The target is a DUF6388 family protein from an unclassified Pseudomonas, possibly a single domain of it.

Target sequence: MYGSNNVSQKALLKFIAQRPWIVQQLKALKVRPVDSRAALDDDQVFHISRLIDDEASAAGMASWELMLILESDSPSDLRELQIKAHQELAEMVDMEWHDYCQLNGLDFK

Starting nanobody, numbered sequentially along the chain: QVQLQESGGGLVQAGGSLRLSCAASGRISNIYYMGWYRQAPGKERELVATINRNGQTNYADSVRGRFTIARDNAKNTVYLQMNSLNPEDTAVYYCNALAIDEDIDKVADYWGQGTQVTVSS

Structure prediction before any mutation:
Amino acid sequence: MYGSNNVSQKALLKFIAQRPWIVQQLKALKVRPVDSRAALDDDQVFHISRLIDDEASAAGMASWELMLILESDSPSDLRELQIKAHQELAEMVDMEWHDYCQLNGLDFK
Amino acid sequence: QVQLQESGGGLVQAGGSLRLSCAASGRISNIYYMGWYRQAPGKERELVATINRNGQTNYADSVRGRFTIARDNAKNTVYLQMNSLNPEDTAVYYCNALAIDEDIDKVADYWGQGTQVTVSS
Repeated sequence: MYGSNNVSQKALLKFIAQRPWIVQQLKALKVRPVDSRAALDDDQVFHISRLIDDEASAAGMASWELMLILESDSPSDLRELQIKAHQELAEMVDMEWHDYCQLNGLDFK
Repeated sequence: QVQLQESGGGLVQAGGSLRLSCAASGRISNIYYMGWYRQAPGKERELVATINRNGQTNYADSVRGRFTIARDNAKNTVYLQMNSLNPEDTAVYYCNALAIDEDIDKVADYWGQGTQVTVSS
């Protein structure tokens, strides 16, 4: 979901903060300059999210996995976010948690 | 805290080879991926190659077949072997890693300072 209300502003801002060259890329696309003190608009969210998708693909991970990493404040926070995301996926496919983890090679015990 | 240090850049003639190294220092518990980006004068920084924790690699089309990325997990070091270099490969090459920094209890992308590669015709 690419709407500004449904995407983690924290993750998008952290992505840009670590990659200052993205400012020039957004300028070339005529996207409004990012102001970390203001909410991102839909156009900014769209273009930054595409860049995150591209980096995730290059790194061989799903975009949601990279988004969790960007959103997290600490390794323990990341672990909790990952557990919650996978539990939701296990419920979506009607699979017992232990079986889900075993099938996917996950060690969340 | 985690720091990345590139080495191995320099001047080389077209058709030559060069090997870049990037060593990660600090207390690192998990590296999700490491990679190389480059930036030529007047151009945007672009992906060159990545290697993830599963050993899967990805390459920009412009370097595929000429460059090889490899990782030494024991040393937290990634290498970029660059063969058949041409002047268009001239750029500052930057190392990147997405990792857990145990010293500051943080998960983040880390970037090196860059190493200059110059390919003369």

All structures and effects on binding here are computed predictions, not measurements.

## Step 1: D105Y+D109H

Two aspartates in the binder's CDR3 become tyrosine and histidine. The starting design has no reliable pose, so neither has contacts to report. With D105Y+D109H, predicted binding goes down. The variant also fails to settle on the target, leaving no structural explanation. The starting design remains the parent sequence.

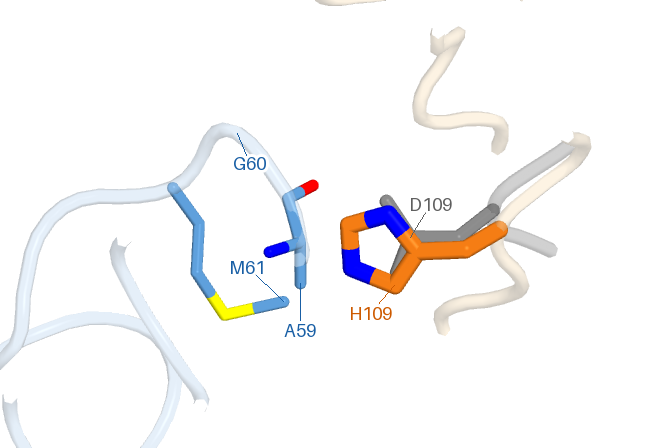
D109H near target A59, G60 and M61, with the old binder laid onto the new pose and the old side chain gray, the new one orange and target residues blue. The close-ups each come from a single predicted structure, whose polar contacts are dashed; the text follows the consensus of the predictions, so the two can differ.

## Step 2: K106E+D109S

Again in the unplaced CDR3, a lysine becomes glutamate and an aspartate becomes serine. This mutant is classed as affinity-enhancing in the prediction, and it becomes the parent sequence.

A pose now emerges. Binder S109 rests against target Q18, makes a backbone hydrogen bond with it and hydrogen-bonds to R19, while binder E106 only grazes target P75. A small neutral residue may fit beside Q18 and R19 better than aspartate, though the charge reversal at 106 could also contribute.

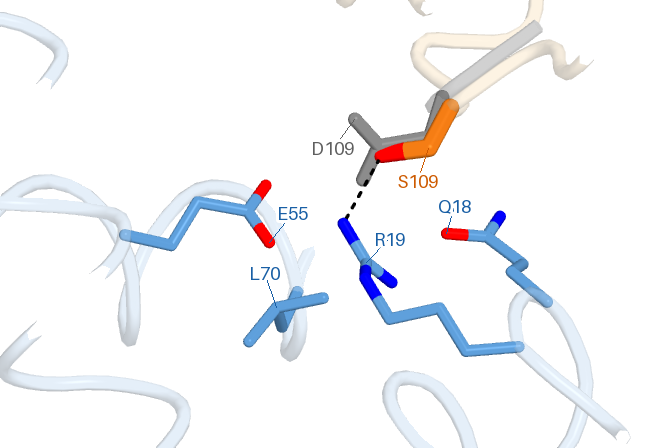
D109S with target Q18, R19, E55 and L70.

## Step 3: D105E+S109Y

Binder D105, which lies against target P75, is lengthened to glutamate. S109, the partner of target Q18 and R19, becomes tyrosine. The variant is predicted to bind much less strongly than the parent sequence. No dependable pose remains. The large ring may be unable to take up serine's hydrogen bonds, but either swap could be responsible.

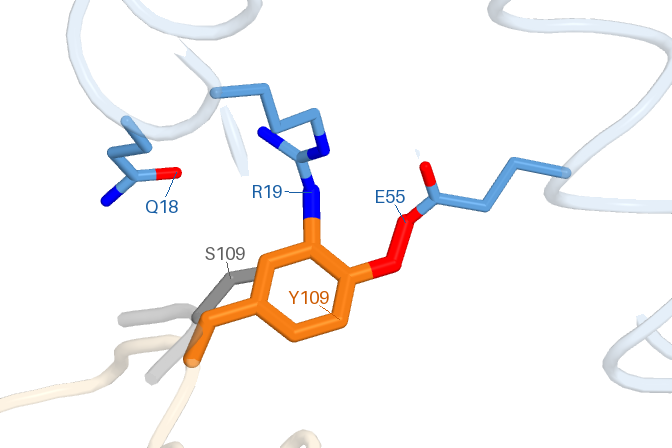
S109Y with target Q18, R19 and E55.

## Step 4: Y33M+D105E

Y33 in the binder's CDR1 hydrogen-bonds to target E55 and packs against E55, A59 and M61. It becomes methionine, while binder D105, on target P75, again becomes glutamate. In a word, the prediction is worse. The binder can no longer be placed with confidence. Methionine has neither a hydroxyl for E55 nor a flat ring, a plausible cost, although D105E has now appeared in two losing variants.

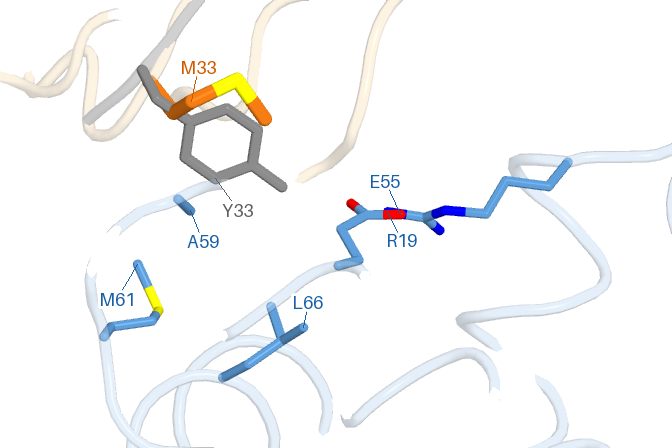
Y33M with target R19, E55, A59, M61 and L66.

## Step 5: Y32N+I100Y

Y32 in CDR1, which just brushes target L78, becomes asparagine. I100 in CDR3, which sits on target P75, becomes tyrosine. Predicted binding drops sharply, and the pose becomes uncertain. Both positions face a nonpolar part of the target, so a small amide at one may offer too little surface, or a bulky ring at the other may crowd it.

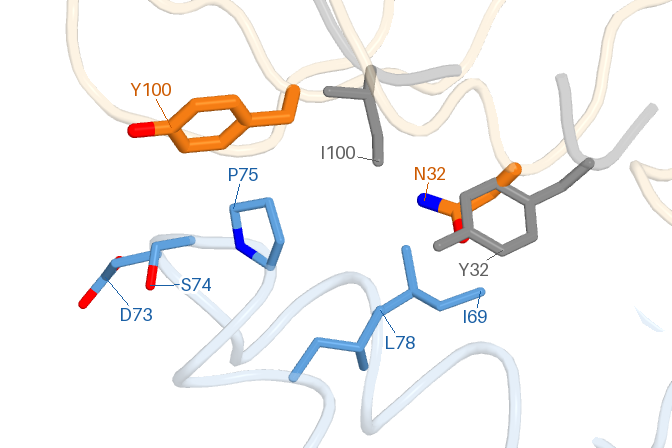
I100Y and Y32N with target I69, D73, S74, P75 and L78.

## Step 6: N52M+A108S

N52 in CDR2 hydrogen-bonds to the backbone of target A59, and A108 in CDR3 lightly touches target Q18. They become methionine and serine. The computed classification is strongly affinity-reducing, with no trustworthy pose. Methionine cannot replace the amide's hydrogen bond, which makes it a likelier cause than the small change at 108.

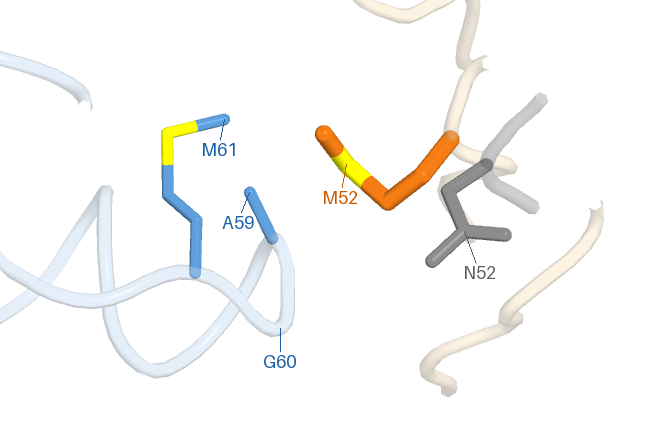
N52M with target A59, G60 and M61.

## Step 7: D105Q+S109L

Binder D105, against target P75, becomes a neutral glutamine. S109, hydrogen-bonded to target Q18 and R19, becomes leucine. This variant is expected to bind far more strongly than the parent sequence, and it takes over that role.

Q105 stays on P75. L109 gives up the hydrogen bonds and packs against both Q18 and R19. Elsewhere, binder L47 leaves target A58 and binder W111 leaves R19. Leucine probably covers the carbon-rich stems of the two polar side chains, and removing a charge beside proline may help too. The two contributions cannot be separated.

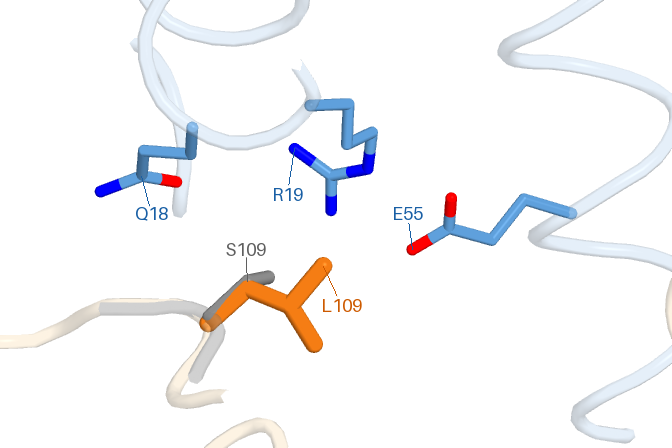
S109L with target Q18, R19 and E55.

## Step 8: Q105D+V107I

Binder Q105, on target P75, returns to aspartate. V107, which packs against target I69, P75 and L78 and has a backbone hydrogen bond with K14, grows to isoleucine. The prediction, in short, is worse.

D105 still touches P75. I107 keeps P75 and L78 and reaches S74, but loses I69 and the bond to K14. The extra carbon may shift the loop, or the restored charge may be unwelcome.

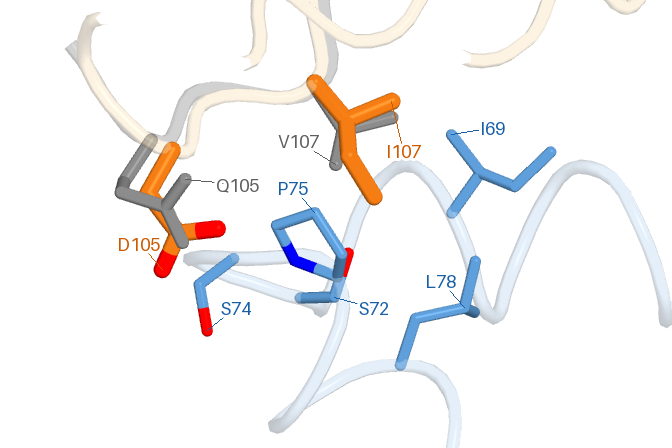
V107I and Q105D with target I69, S72, S74, P75 and L78.

## Step 9: V107I+L109G

Binder V107, in the target's I69, P75 and L78 patch, again becomes isoleucine. L109, lying across target Q18 and R19, becomes glycine. Modelled binding falls steeply.

This time I107 keeps all of valine's contacts and adds S74, and binder T50 gains packing against target A58. G109 makes only a backbone hydrogen bond with Q18. With 107 still well seated, the likely cost is the loss of leucine's packing, perhaps along with a floppier loop.

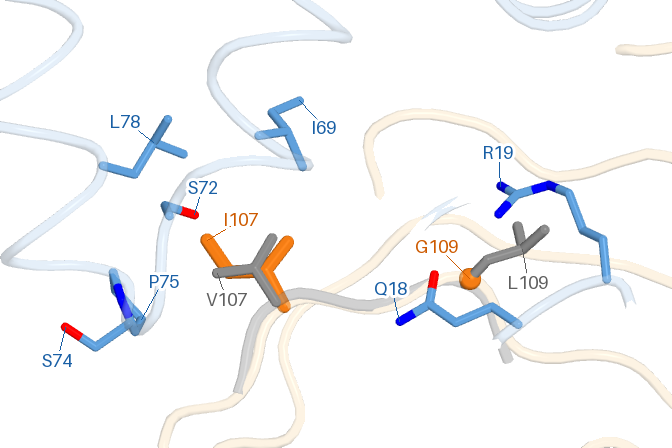
V107I and L109G with target Q18, R19, I69, S74, P75 and L78.

## Step 10: Y33F+T50V

Binder Y33 hydrogen-bonds to target E55, and T50 in CDR2 hydrogen-bonds to the backbone of target A58. Each swap removes a hydroxyl while roughly preserving shape. The mutant is predicted to be strongly affinity-reducing, and it has no settled pose. Since size hardly changes, at least one of these hydrogen bonds probably matters a good deal.

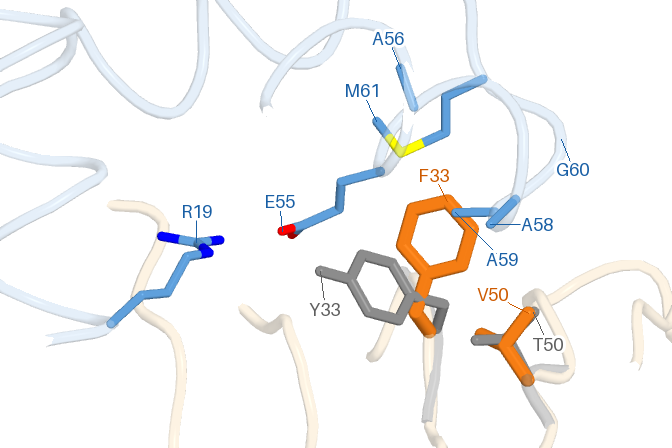
Y33F and T50V overlaid on the earlier pose, with target E55, A58, A59 and M61.

## Step 11: Y32E+V107T

Binder Y32 now packs against target I69 and L78, sharing that patch with V107. They become glutamate and threonine. The variant's expected binding is weaker than that of the parent sequence.

Both new residues touch I69, but neither reaches L78, and T107 also loses P75. Its backbone hydrogen bond moves from target K14 to Q18, and binder N58 gains one to the backbone of target A58. These polar contacts apparently do not repay the lost hydrophobic packing.

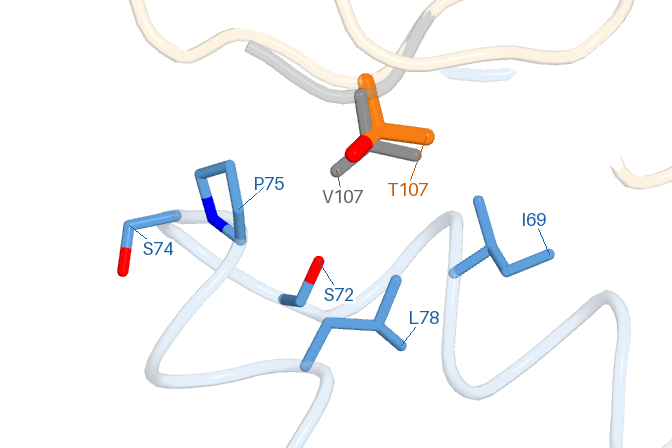
V107T with target I69, S72, S74, P75 and L78.

## Step 12: V107L+L109D

Binder V107, against target I69, P75 and L78, becomes leucine. L109, against target Q18 and R19, reverts to the starting aspartate. Put briefly, the prediction is much worse, and the pose is no longer credible. Aspartate might in principle pair with R19, yet it again turns up in a design that cannot be placed. Leucine's different branching at 107 may add to the problem.

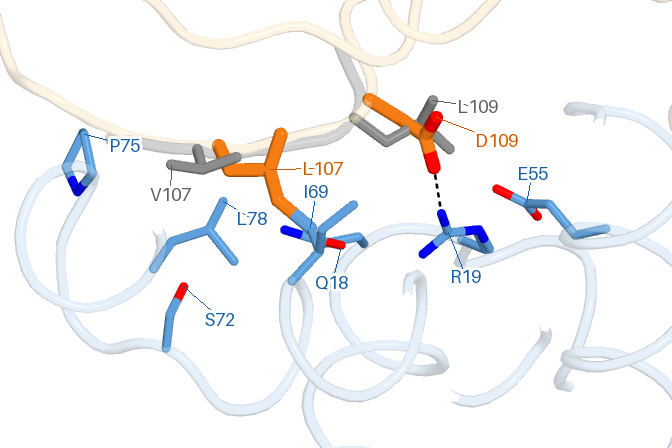
V107L and L109D with target Q18, R19, I69, P75 and L78.

## Step 13: Y33R+N58M

Binder Y33, which contacts target E55, A59 and M61, becomes arginine. N58 in CDR2, which packs against the target's A58, becomes methionine. Predicted binding goes down heavily, leaving no clear pose. Arginine could form a salt bridge with E55, but it may be a poor substitute for a ring over A59 and M61. The effect of N58M alone is unknown.

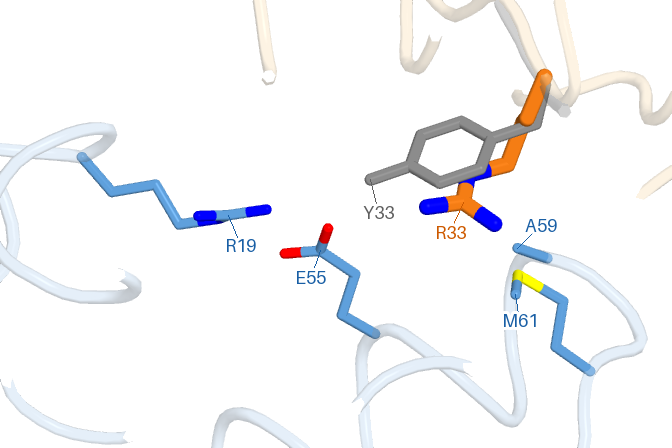
Y33R overlaid on the earlier pose, with target R19, E55, A59 and M61.

## Step 14: Y32M+Q105E

Binder Y32, on target I69 and L78, becomes methionine, and Q105, on target P75, becomes glutamate. The prediction classes this mutant as affinity-reducing.

M32 holds I69 but loses L78, while E105 stays on P75. Glutamate has nearly the shape of glutamine, so any cost at 105 probably comes from charge. Reduced coverage of the hydrophobic patch is an equally reasonable explanation.

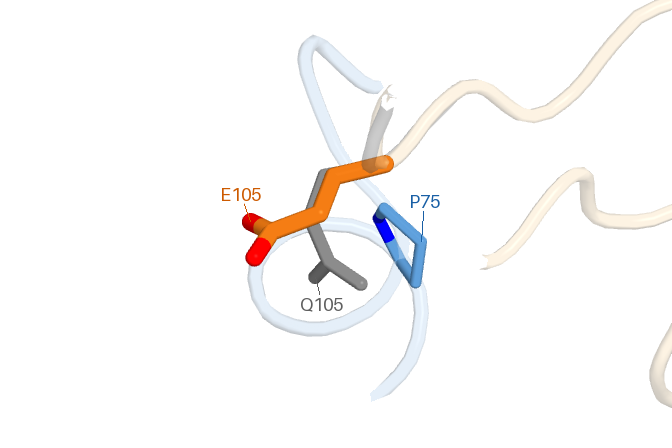
Q105E with target P75.

## Step 15: I100P+L109F

Binder I100, against target P75, becomes proline. L109, against target Q18 and R19, becomes phenylalanine. The variant is modelled as binding much more weakly than the parent sequence.

P100 keeps P75, and F109 extends its packing to target W21. Binder W111 gains target P20, while V107 loses L78. The added contacts bring no net benefit, perhaps because proline's constrained backbone or the larger ring moves CDR3 out of its best fit.

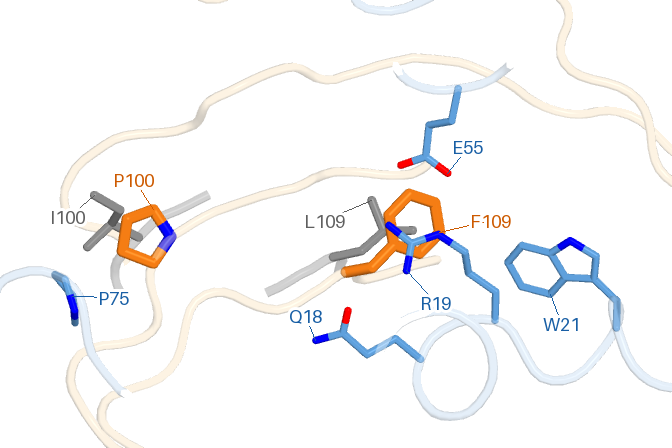
L109F and I100P with target Q18, R19, W21, E55 and P75.

## Step 16: E106L+L109R

Binder E106, in only glancing contact with target P75, becomes leucine. L109, on target Q18 and R19, becomes arginine. The computed verdict is far worse, with no convincing pose. A positive charge beside R19 is likely to be repelled, and both swaps also remove residues that arrived with earlier gains.

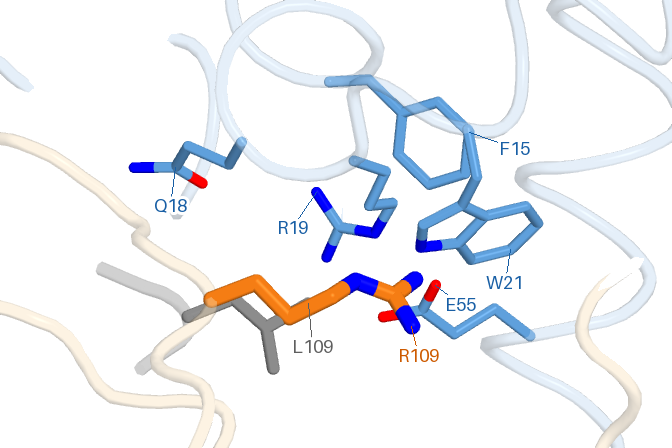
L109R overlaid on the earlier pose, with target F15, Q18, R19, W21 and E55.

## Step 17: I100P+L109H

Binder I100, on target P75, again becomes proline, and L109, on target Q18 and R19, becomes histidine. Expected binding declines sharply, and the placement is unreliable. The same proline still allowed a pose alongside F109, which suggests that a polar ring suits this spot less well than a nonpolar one.

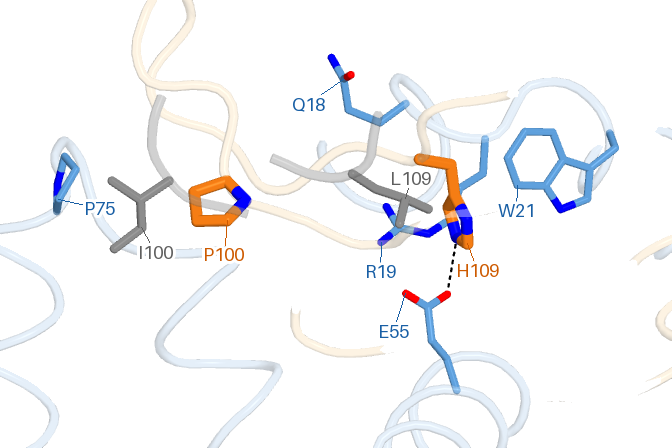
L109H and I100P with target Q18, R19, W21, E55 and P75.

## Step 18: N58F+A108S

Binder N58, against target A58, becomes phenylalanine. Binder A108, at the edge of target Q18, becomes serine. The predicted classification is affinity-enhancing, and both swaps are kept.

F58 packs against A58, and S108 forms a hydrogen bond to Q18. The ring may cover alanine's methyl group better, while the hydroxyl turns a marginal contact into a specific one. Either could supply the gain. Serine's acceptance here also points to N52M as the trouble in step 6, although the parent sequence has changed since then.

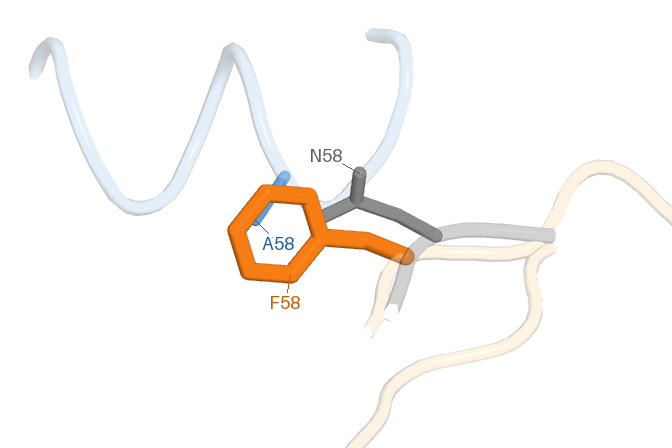
N58F with target A58.

## Resulting design

The best design overall is that of step 18, which carries N58F+D105Q+K106E+A108S+D109L relative to the start. It is predicted to bind far better than the starting nanobody, with moderate confidence in its interface.

Final sequence: QVQLQESGGGLVQAGGSLRLSCAASGRISNIYYMGWYRQAPGKERELVATINRNGQTFYADSVRGRFTIARDNAKNTVYLQMNSLNPEDTAVYYCNALAIDEDIQEVSLYWGQGTQVTVSS

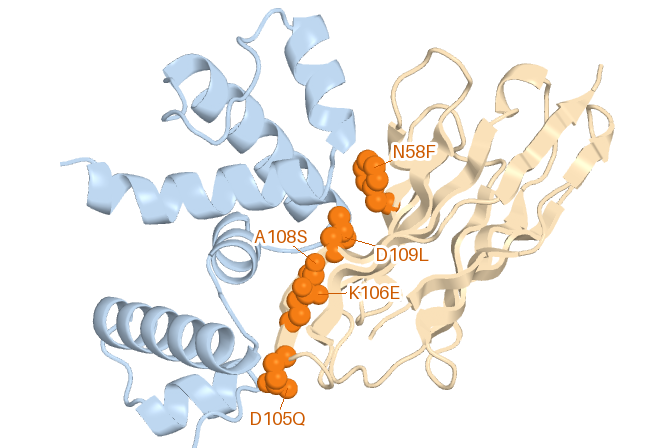
The final complex, with the target pale blue, the binder pale orange and side chains that differ from the start as orange spheres.

## What the target wants

Because swaps come in pairs, preferences at single positions are inferences.

At target Q18 and R19, the predictions favor a medium-sized aliphatic side chain, leucine, at binder 109, with a small hydrogen-bonding serine at 108. Binder framework residues extend this contact: W111 hydrogen-bonds to the Q18 backbone and joins Y37 and R45 on target W21, while E44 meets target Q25.

At target E55, A58, A59 and M61, they favor keeping the hydrogen bonds of binder Y33, T50 and N52, with an aromatic ring at binder 58.

At target I69, P75 and L78, they favor uncharged, mostly hydrophobic packing from binder Y32, L98, I100, Q105 and V107. E106 is retained but has little direct contact.

The predictions weigh against glycine, charges or rings at 109, acids at 105, enlarging V107 or making it polar, tyrosine or proline at 100, and replacing either tyrosine at 32 and 33.